# Mutating a minibinder against a DUF6318 protein

The binder covers a sheet of aromatic and aliphatic side chains, a neighbouring helical patch and nearby loops on the DUF6318 domain-containing protein of Micrococcus cohnii. All structures and binding effects here come from computer prediction, not laboratory tests.

Target sequence: MKKNTPEGAEAAVQYWWDTVYYLDETGNSDLMLDASHEDCSYCNRYATVMEEWYSSEKGWREGSRVTVGDSFTSEFEGGTQVGSKIYISEANAWDAEGKPRNDMSDVAYSDESWSFGLVFDSEDHHWKMWVVNREQP

Starting binder: RPPPFSEREKEFFIRLLRRYARRAKRRFGGDSDLYKEARRLLRALEADDDSVTLRDIFEFVQDYQKAFFADSSLSELNQ

Modelled complex:
């Protein structure tokens, strides 16, 4: 969402996961990185791994379907935190020889607590993902 | 001024900082800057020190992830 509001930040989390799905399916990180702050360590590593997977290792991966569940927001200087339950589908990955690769796949997750820090970019007029973090049990 | 941490936020970030401090100490040692910062933030959050903000925690999380993600696989990235 392009509105500088907590509701806009929540919608931006779902959009960001949609761009991750596109990256997962294609190896093209342009949409995700456009939706991400340049200092997002999670985003940058995700892009690097996926670009090498497709271009160098010649692998392939299914996209993870992500649904953002119950959410809450809190403000900080320059941004909004979105805490939410996340539901992620299973996604398999295969190397160039068609062999499965567990280090590049996901099992299905349900009811997982995550925290997202987003910053609003006033020049691009949309929220950008800055911090992606998973609460571990 | 940003509002103070809710109890839900405090519980989330105290657990996160305890985990990150433990892992930073194990991998980089108890004298590492990463461990010390995790401990500083954790102590401040437990004491309701209002000088520590959510932005401070997120800046630390970026530093932590930069250190731990340098060679992570995709599956490890979601740890």
């Amino acid at each position: 969402m392009k509105k500088n509001t907590p509701e806009g930040a929540e919608a931006a989390v779902q959009y960001w996961w949609d761009t991750v799905y596109y990256l997962d399916e294609t190896g093209n990180s342009d949409l995700m990185l456009d939706a991400s702050h340049e200092d997002c360590s999670y985003c940058n590593r995700y892009a690097t791994v996926m670009e090498e997977w497709y271009s160098s290792e010649k692998g392939w991966r299914e996209g993870s379907r992500v649904t953002v569940g119950d959410s809450f927001t809190s403000e900080f200087e320059g941004g909004t935190q979105v805490g939410s339950k996340i539901y992620i589908s299973e996604a398999n990955a295969w190397d160039a020889e068609g062999k499965p690769r567990n280090d590049m796949s996901d099992v299905a997750y349900s009811d997982e607590s995550w925290s997202f820090g987003l910053v609003f970019d006033s020049e691009d007029h949309h929220w950008k993902m800055w911090v992606v973090n998973r609460e571990q049990p | 001024r940003p509002p103070p941490f809710s109890e839900r936020e405090k519980e989330f970030f105290i657990r996160l900082l305890r985990r990150y401090a433990r892992r930073a100490k194990r991998r980089f040692g108890g004298d590492s800057d990463l461990y010390k910062e995790a401990r500083r933030l954790l102590r401040a959050l437990e004491a309701d020190d209002d000088s520590v903000t959510l932005r401070d925690i997120f800046e630390f999380v970026q530093d932590y992830q930069k250190a731990f993600f340098a060679d992570s696989s995709l599956s490890e990235l979601n740890q």

Binder helices 1 and 3 lie over the sheet, while helix 4 reaches the patch around Tyr46. Three-letter names denote target residues, and binder residues are spelled out. Each candidate is compared with the template, the best design so far.

## Candidate 1

Loop serine 72, whose backbone hydrogen-bonds to Arg45, becomes alanine. After this mutation, predicted affinity is higher, and alanine enters the template. The backbone bond persists, so the hydroxyl seems dispensable, though the contacts do not explain the gain.

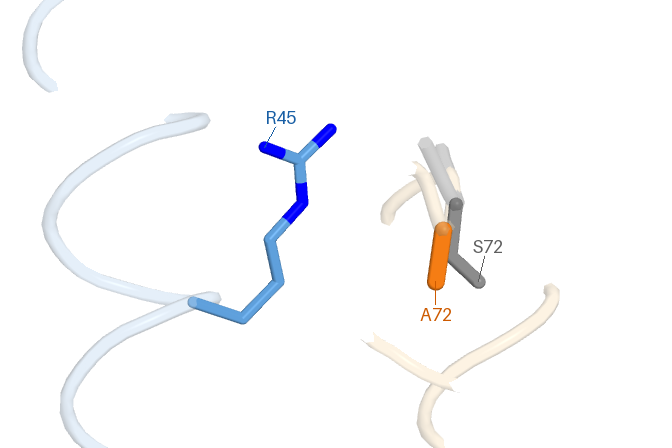
Serine 72 to alanine beside Arg45, with the old side chain gray, the new one orange and target residues blue. Each close-up shows one of several predicted models, with close polar atoms joined by dashes; the description keeps to bonds found in a majority of the models.

## Candidate 2

The mutations are glutamine 62 to methionine, phenylalanine 69 to serine and serine 75 to tyrosine. In the template, the glutamine hydrogen-bonds to Asp39, Ser41 and Trp130, the phenylalanine rests against Tyr42 and Arg45, and the serine grazes Asp103.

Our computational screen predicts much weaker binding, with no reliable placement on the target. Losing the amide or the aromatic ring could be responsible.

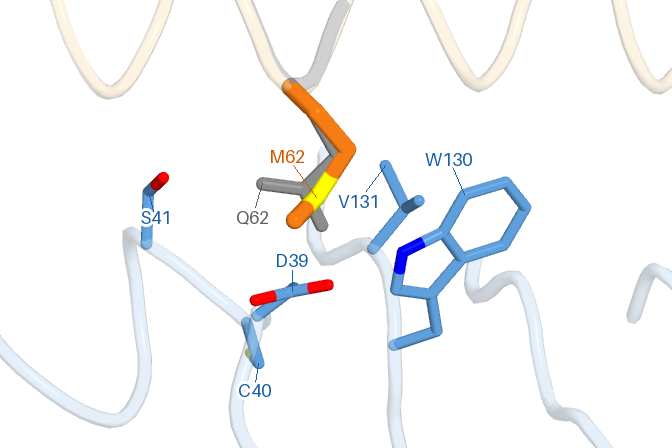
Glutamine 62 to methionine near Ser41 and Trp130, overlaid on the template's pose.

## Candidate 3

Phenylalanine 12 to isoleucine and arginine 15 to alanine in helix 1 accompany glutamine 65 to arginine in helix 3. The originals respectively cover Ser113 through Ser115, form a salt bridge with Glu135, and hydrogen-bond to Val132 and Asn133.

The variant's predicted affinity decreases sharply, and its position is uncertain. Packing, charge pairing and hydrogen bonding change together, so no single cause emerges.

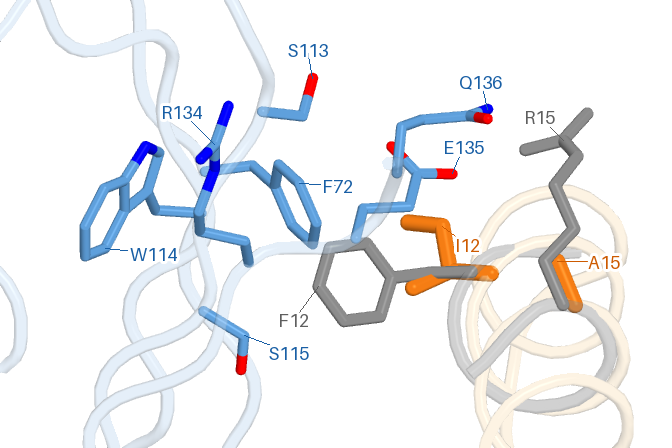
Phenylalanine 12 to isoleucine and arginine 15 to alanine near Trp114 and Glu135, overlaid on the template's pose.

## Candidate 4

Phenylalanine 69, against Ser41, Tyr42 and Arg45, becomes tyrosine. Afterward, modelled affinity is about the same, and the template stands. The ring still meets Tyr42 and Arg45, while the hydroxyl finds no partner on the target.

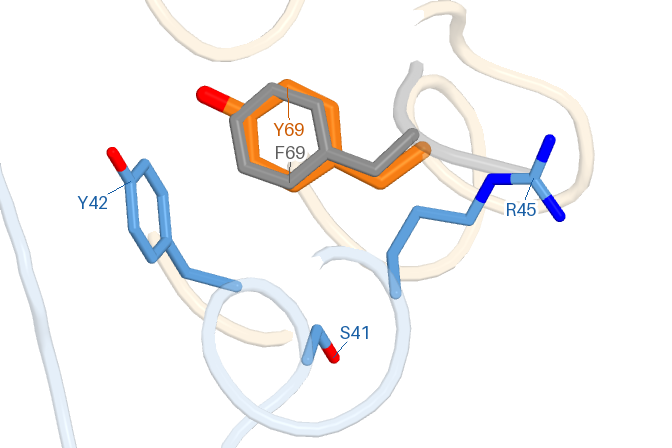
Phenylalanine 69 to tyrosine beside Tyr42 and Arg45.

## Candidate 5

Helix 3 takes arginine 55 to lysine, phenylalanine 58 to leucine and glutamine 62 to asparagine. The arginine contacts Phe76 and Glu77, the phenylalanine spans the sheet from Phe76 to Val131, and the glutamine bonds around Ser41.

The screen predicts essentially unchanged binding, so none is retained. Lysine loses the Glu77 backbone bond, leucine keeps the ring's partners except Gly117, and asparagine still bonds to Asp39 and Ser41. Gains and losses may cancel.

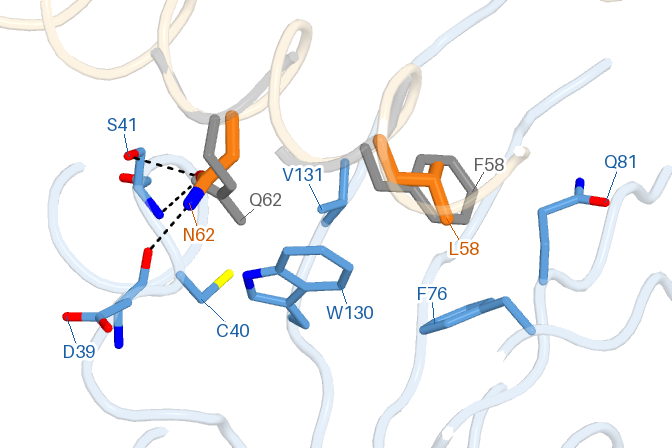
Phenylalanine 58 to leucine and glutamine 62 to asparagine near Phe76, Trp130 and Ser41.

## Candidate 6

Glutamate 59, lying on Trp130, becomes arginine, and leucine 77, against Tyr42, Arg45 and Tyr46, becomes histidine. This variant's computed affinity falls steeply, leaving no dependable binding geometry. Polar histidine may suit the aromatic patch poorly, though arginine could also be at fault.

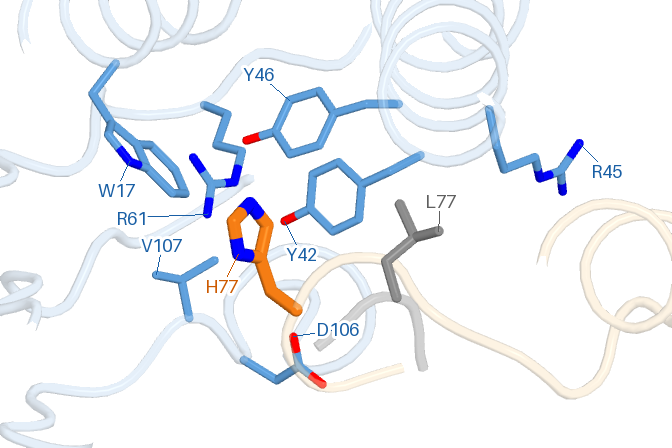
Leucine 77 to histidine near Tyr42, Arg45 and Tyr46, overlaid on the template's pose.

## Candidate 7

At the same sites, glutamate 59 on Trp130 becomes leucine, and leucine 77 in the tyrosine patch becomes isoleucine. After these mutations, predicted affinity is higher, and both join the template.

Leucine contacts Trp130, while isoleucine meets Tyr42 and Arg45. An uncharged side chain plausibly suits the indole better, but neither mutation is tested alone.

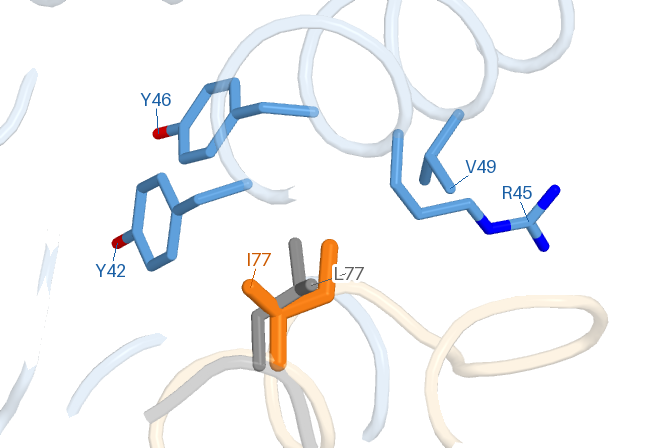
Leucine 77 to isoleucine beside Tyr42 and Arg45.

## Candidate 8

Glutamine 62, which bonds around Ser41 and leans on Trp130 and Val131, becomes asparagine. The screen predicts stronger binding, and asparagine is carried forward. It gives up the packing but still bonds to the backbones of Asp39, Ser41 and Trp130. The shorter amide probably fits this site more comfortably.

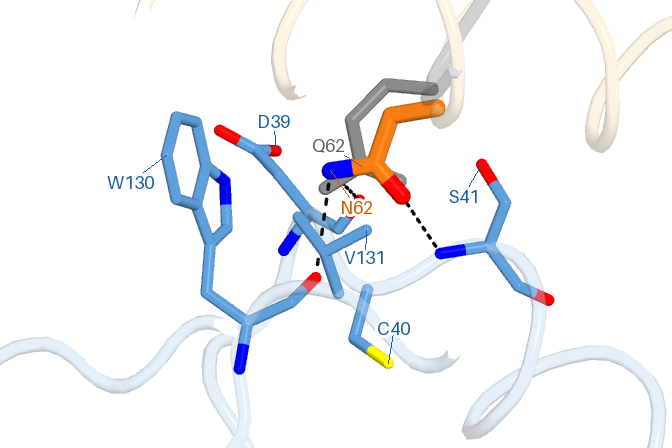
Glutamine 62 to asparagine among Asp39, Ser41 and Trp130.

## Candidate 9

Alanine 72, bonded through its backbone to Arg45, becomes glutamine. The variant's predicted affinity decreases, so alanine stays. The bond survives and glutamine adds no contact. Together with the serine result, this suggests that the loop prefers a small, nonpolar residue here.

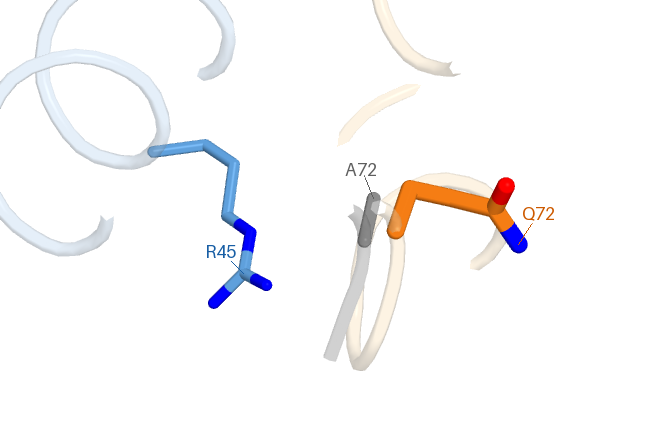
Alanine 72 to glutamine beside Arg45.

## Candidate 10

Arginine 8 in helix 1, resting on Phe72, becomes valine. Afterward, computed affinity is about the same, and arginine remains. Valine only brushes Phe72, suggesting that this contact contributes little.

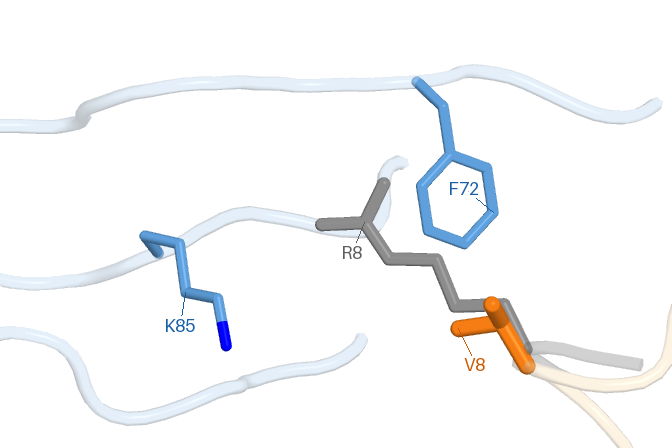
Arginine 8 to valine near Phe72 and Lys85.

## Candidate 11

Asparagine 62, bonded to the Asp39, Ser41 and Trp130 backbones, becomes aspartate. The screen predicts weaker binding, and the mutation is dropped. Only bonds to Ser41 remain. Unlike an amide, a carboxylate cannot donate hydrogen bonds to backbone carbonyls, which likely explains the loss.

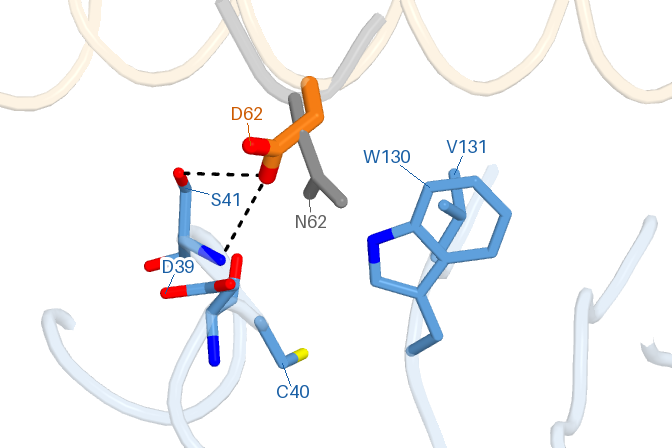
Asparagine 62 to aspartate among Asp39, Ser41 and Trp130.

## Candidate 12

Phenylalanine 58, against Phe76, Gln81, Gly117, Trp130 and Val131, becomes histidine. The variant's modelled affinity decreases sharply. Histidine no longer reaches Gln81 or Gly117. Since leucine was tolerated within candidate 5, hydrophobicity probably matters more here than a ring does.

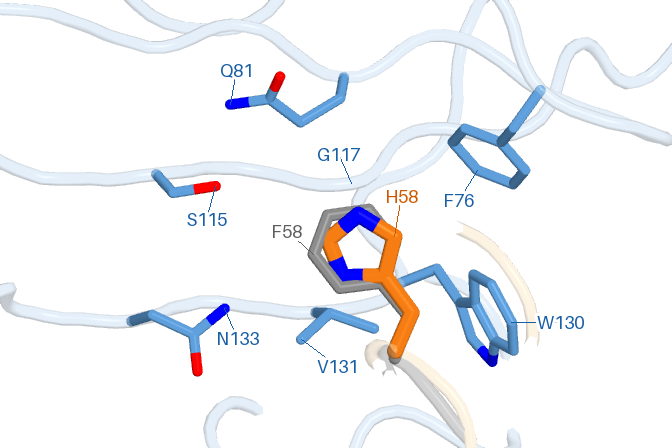
Phenylalanine 58 to histidine among Phe76, Trp130 and Val131.

## Candidate 13

The mutations are phenylalanine 13 to valine, aspartate 71 to leucine and leucine 74 to tyrosine. The phenylalanine grazes Ser115 and Asn133, the aspartate skims Arg45, and the leucine nestles among Tyr46, Val49, Met50, Arg61 and Met104.

After these changes, predicted affinity is lower, and none is kept. Tyrosine adds hydrogen bonds to Arg61 and Asp106, but valine loses steady contact, and neighbouring phenylalanine 12 slips off Ser113, Trp114 and Asn133. Those losses may outweigh the new bonds.

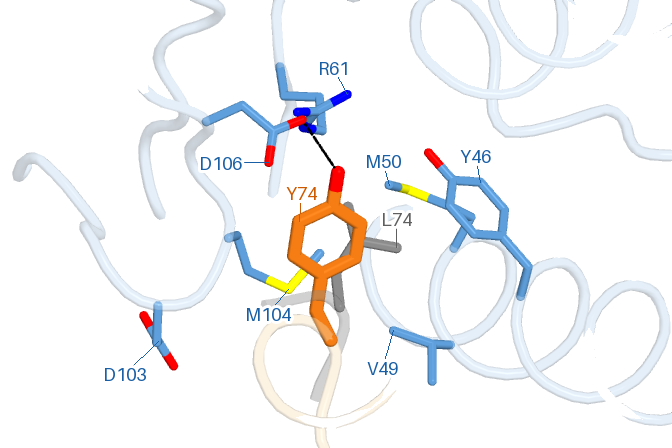
Leucine 74 to tyrosine near Tyr46, Arg61 and Asp106.

## Candidate 14

Valine 61 in helix 3, against Val131 and Asn133, becomes glutamate. The screen predicts far weaker binding and cannot place the binder with confidence. Burying a longer, charged side chain against the sheet is probably costly.

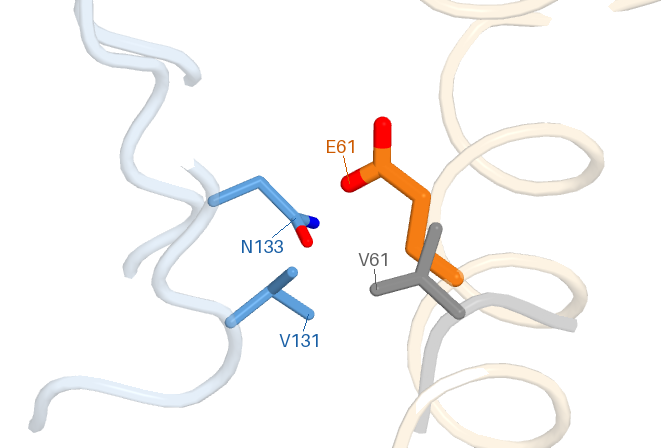
Valine 61 to glutamate near Val131 and Asn133.

## Candidate 15

Phenylalanine 58 to histidine returns with asparagine 62 to leucine and lysine 66 to glutamine. The originals respectively cover the Phe76 patch, bond to the backbone around Ser41, and lightly touch Ser41.

The variant's predicted affinity drops steeply, and no trustworthy pose emerges. Histidine alone could account for this, and leucine also lacks the hydrogen-bonding amide.

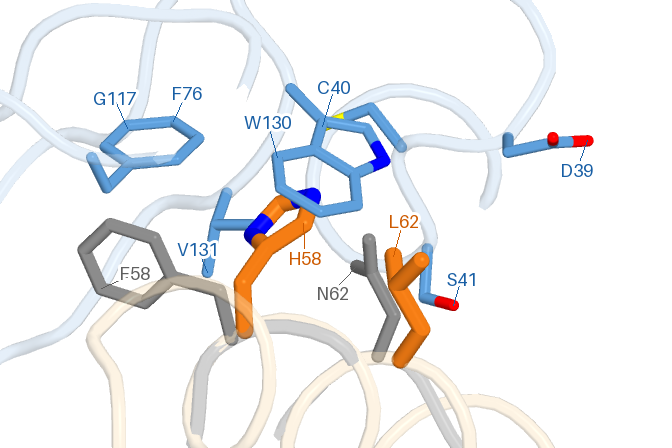
Phenylalanine 58 to histidine and asparagine 62 to leucine near Phe76, Trp130 and Ser41, overlaid on the template's pose.

## Candidate 16

Loop aspartate 71, which skims Arg45, becomes valine. Afterward, computed affinity is lower, so aspartate stays. Contact is equally faint, but aspartate may favor the loop's shape or attract Arg45. Its loss may also have hurt candidate 13.

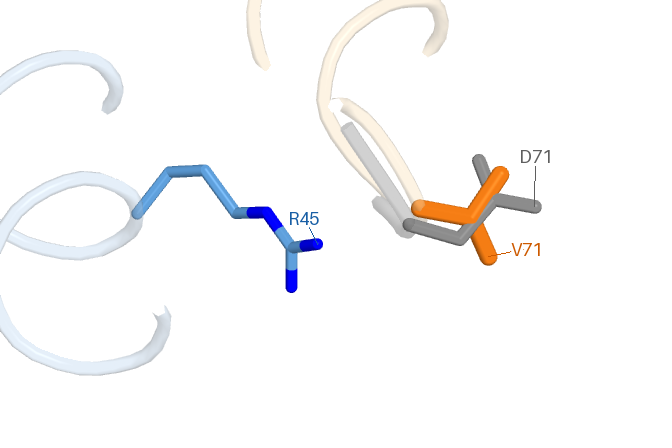
Aspartate 71 to valine near Arg45.

## Candidate 17

The mutations are arginine 19 to serine, valine 61 to serine and leucine 74 to tyrosine. The arginine bonds to the Arg134 backbone, the valine meets Val131 and Asn133, and the leucine fills the Tyr46 pocket.

The screen predicts stronger binding, and all three enter the template. Serine 19 hydrogen-bonds to Gln136, serine 61 to Asn133, and tyrosine to Arg61 and Asp106 while retaining most of leucine's packing. These polar pairings plausibly help, but their shares cannot be separated.

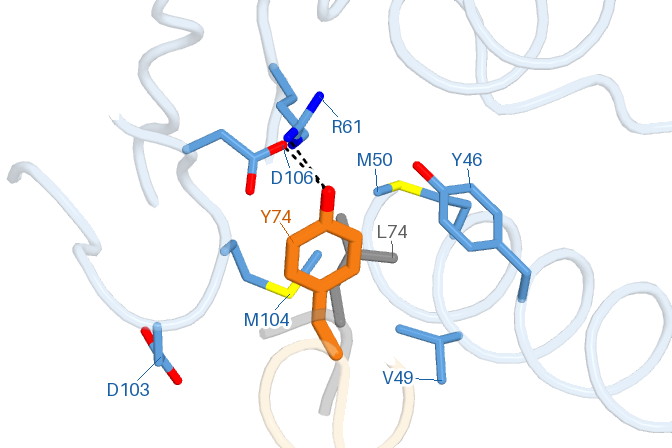
Leucine 74 to tyrosine among Tyr46, Met50, Arg61 and Asp106.

## Candidate 18

Asparagine 62, now bonded to Asp39 and Ser41, reverts to glutamine. The variant's predicted affinity decreases, and asparagine stays. Glutamine reaches Trp130 and Val131, yet phenylalanine 12 loses contact with Asn133 through Glu135. The longer side chain may shift how the binder sits.

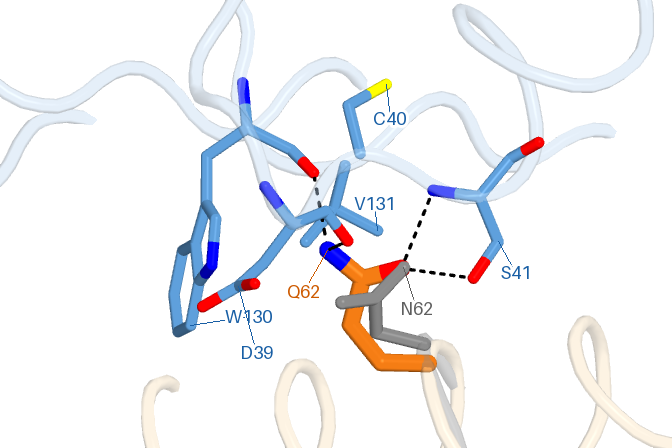
Asparagine 62 to glutamine among Asp39, Ser41, Trp130 and Val131.

## The resulting design

Candidate 17 is the best overall, with a confidently modelled interface and far stronger predicted binding than the starting binder. It carries serines 19 and 61, leucine 59, asparagine 62, alanine 72, tyrosine 74 and isoleucine 77.

Final binder: RPPPFSEREKEFFIRLLRSYARRAKRRFGGDSDLYKEARRLLRALEADDDSVTLRDIFLFSNDYQKAFFADASYSEINQ

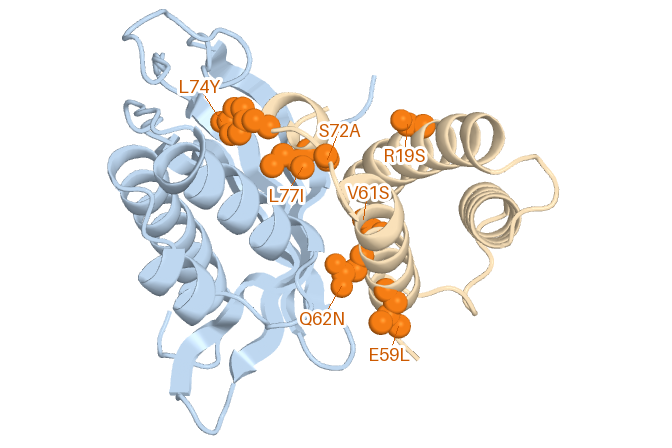
The final complex, with the target pale blue, the binder pale orange and mutated side chains as orange spheres.

## What the predictions favor

On the sheet, the predictions favor a hydrophobic side chain at binder position 58 and a short, neutral amide at 62, facing the Asp39 and Ser41 backbones. In the adjoining loop, they favor aspartate 71 and alanine 72. Either phenylalanine or tyrosine serves at 69.

Support comes only from combined mutations for aliphatic residues at 59 and 77, serines at 19 and 61, and tyrosine 74, which pairs hydrophobic packing with bonds to Arg61 and Asp106. Phenylalanine 12, arginine 15 and glutamine 65 also appear worth keeping, although they were only replaced together.

The predictions argue against histidine at 58 and glutamate at 61 most strongly, and also against aspartate or glutamine at 62, valine at 71 and glutamine at 72.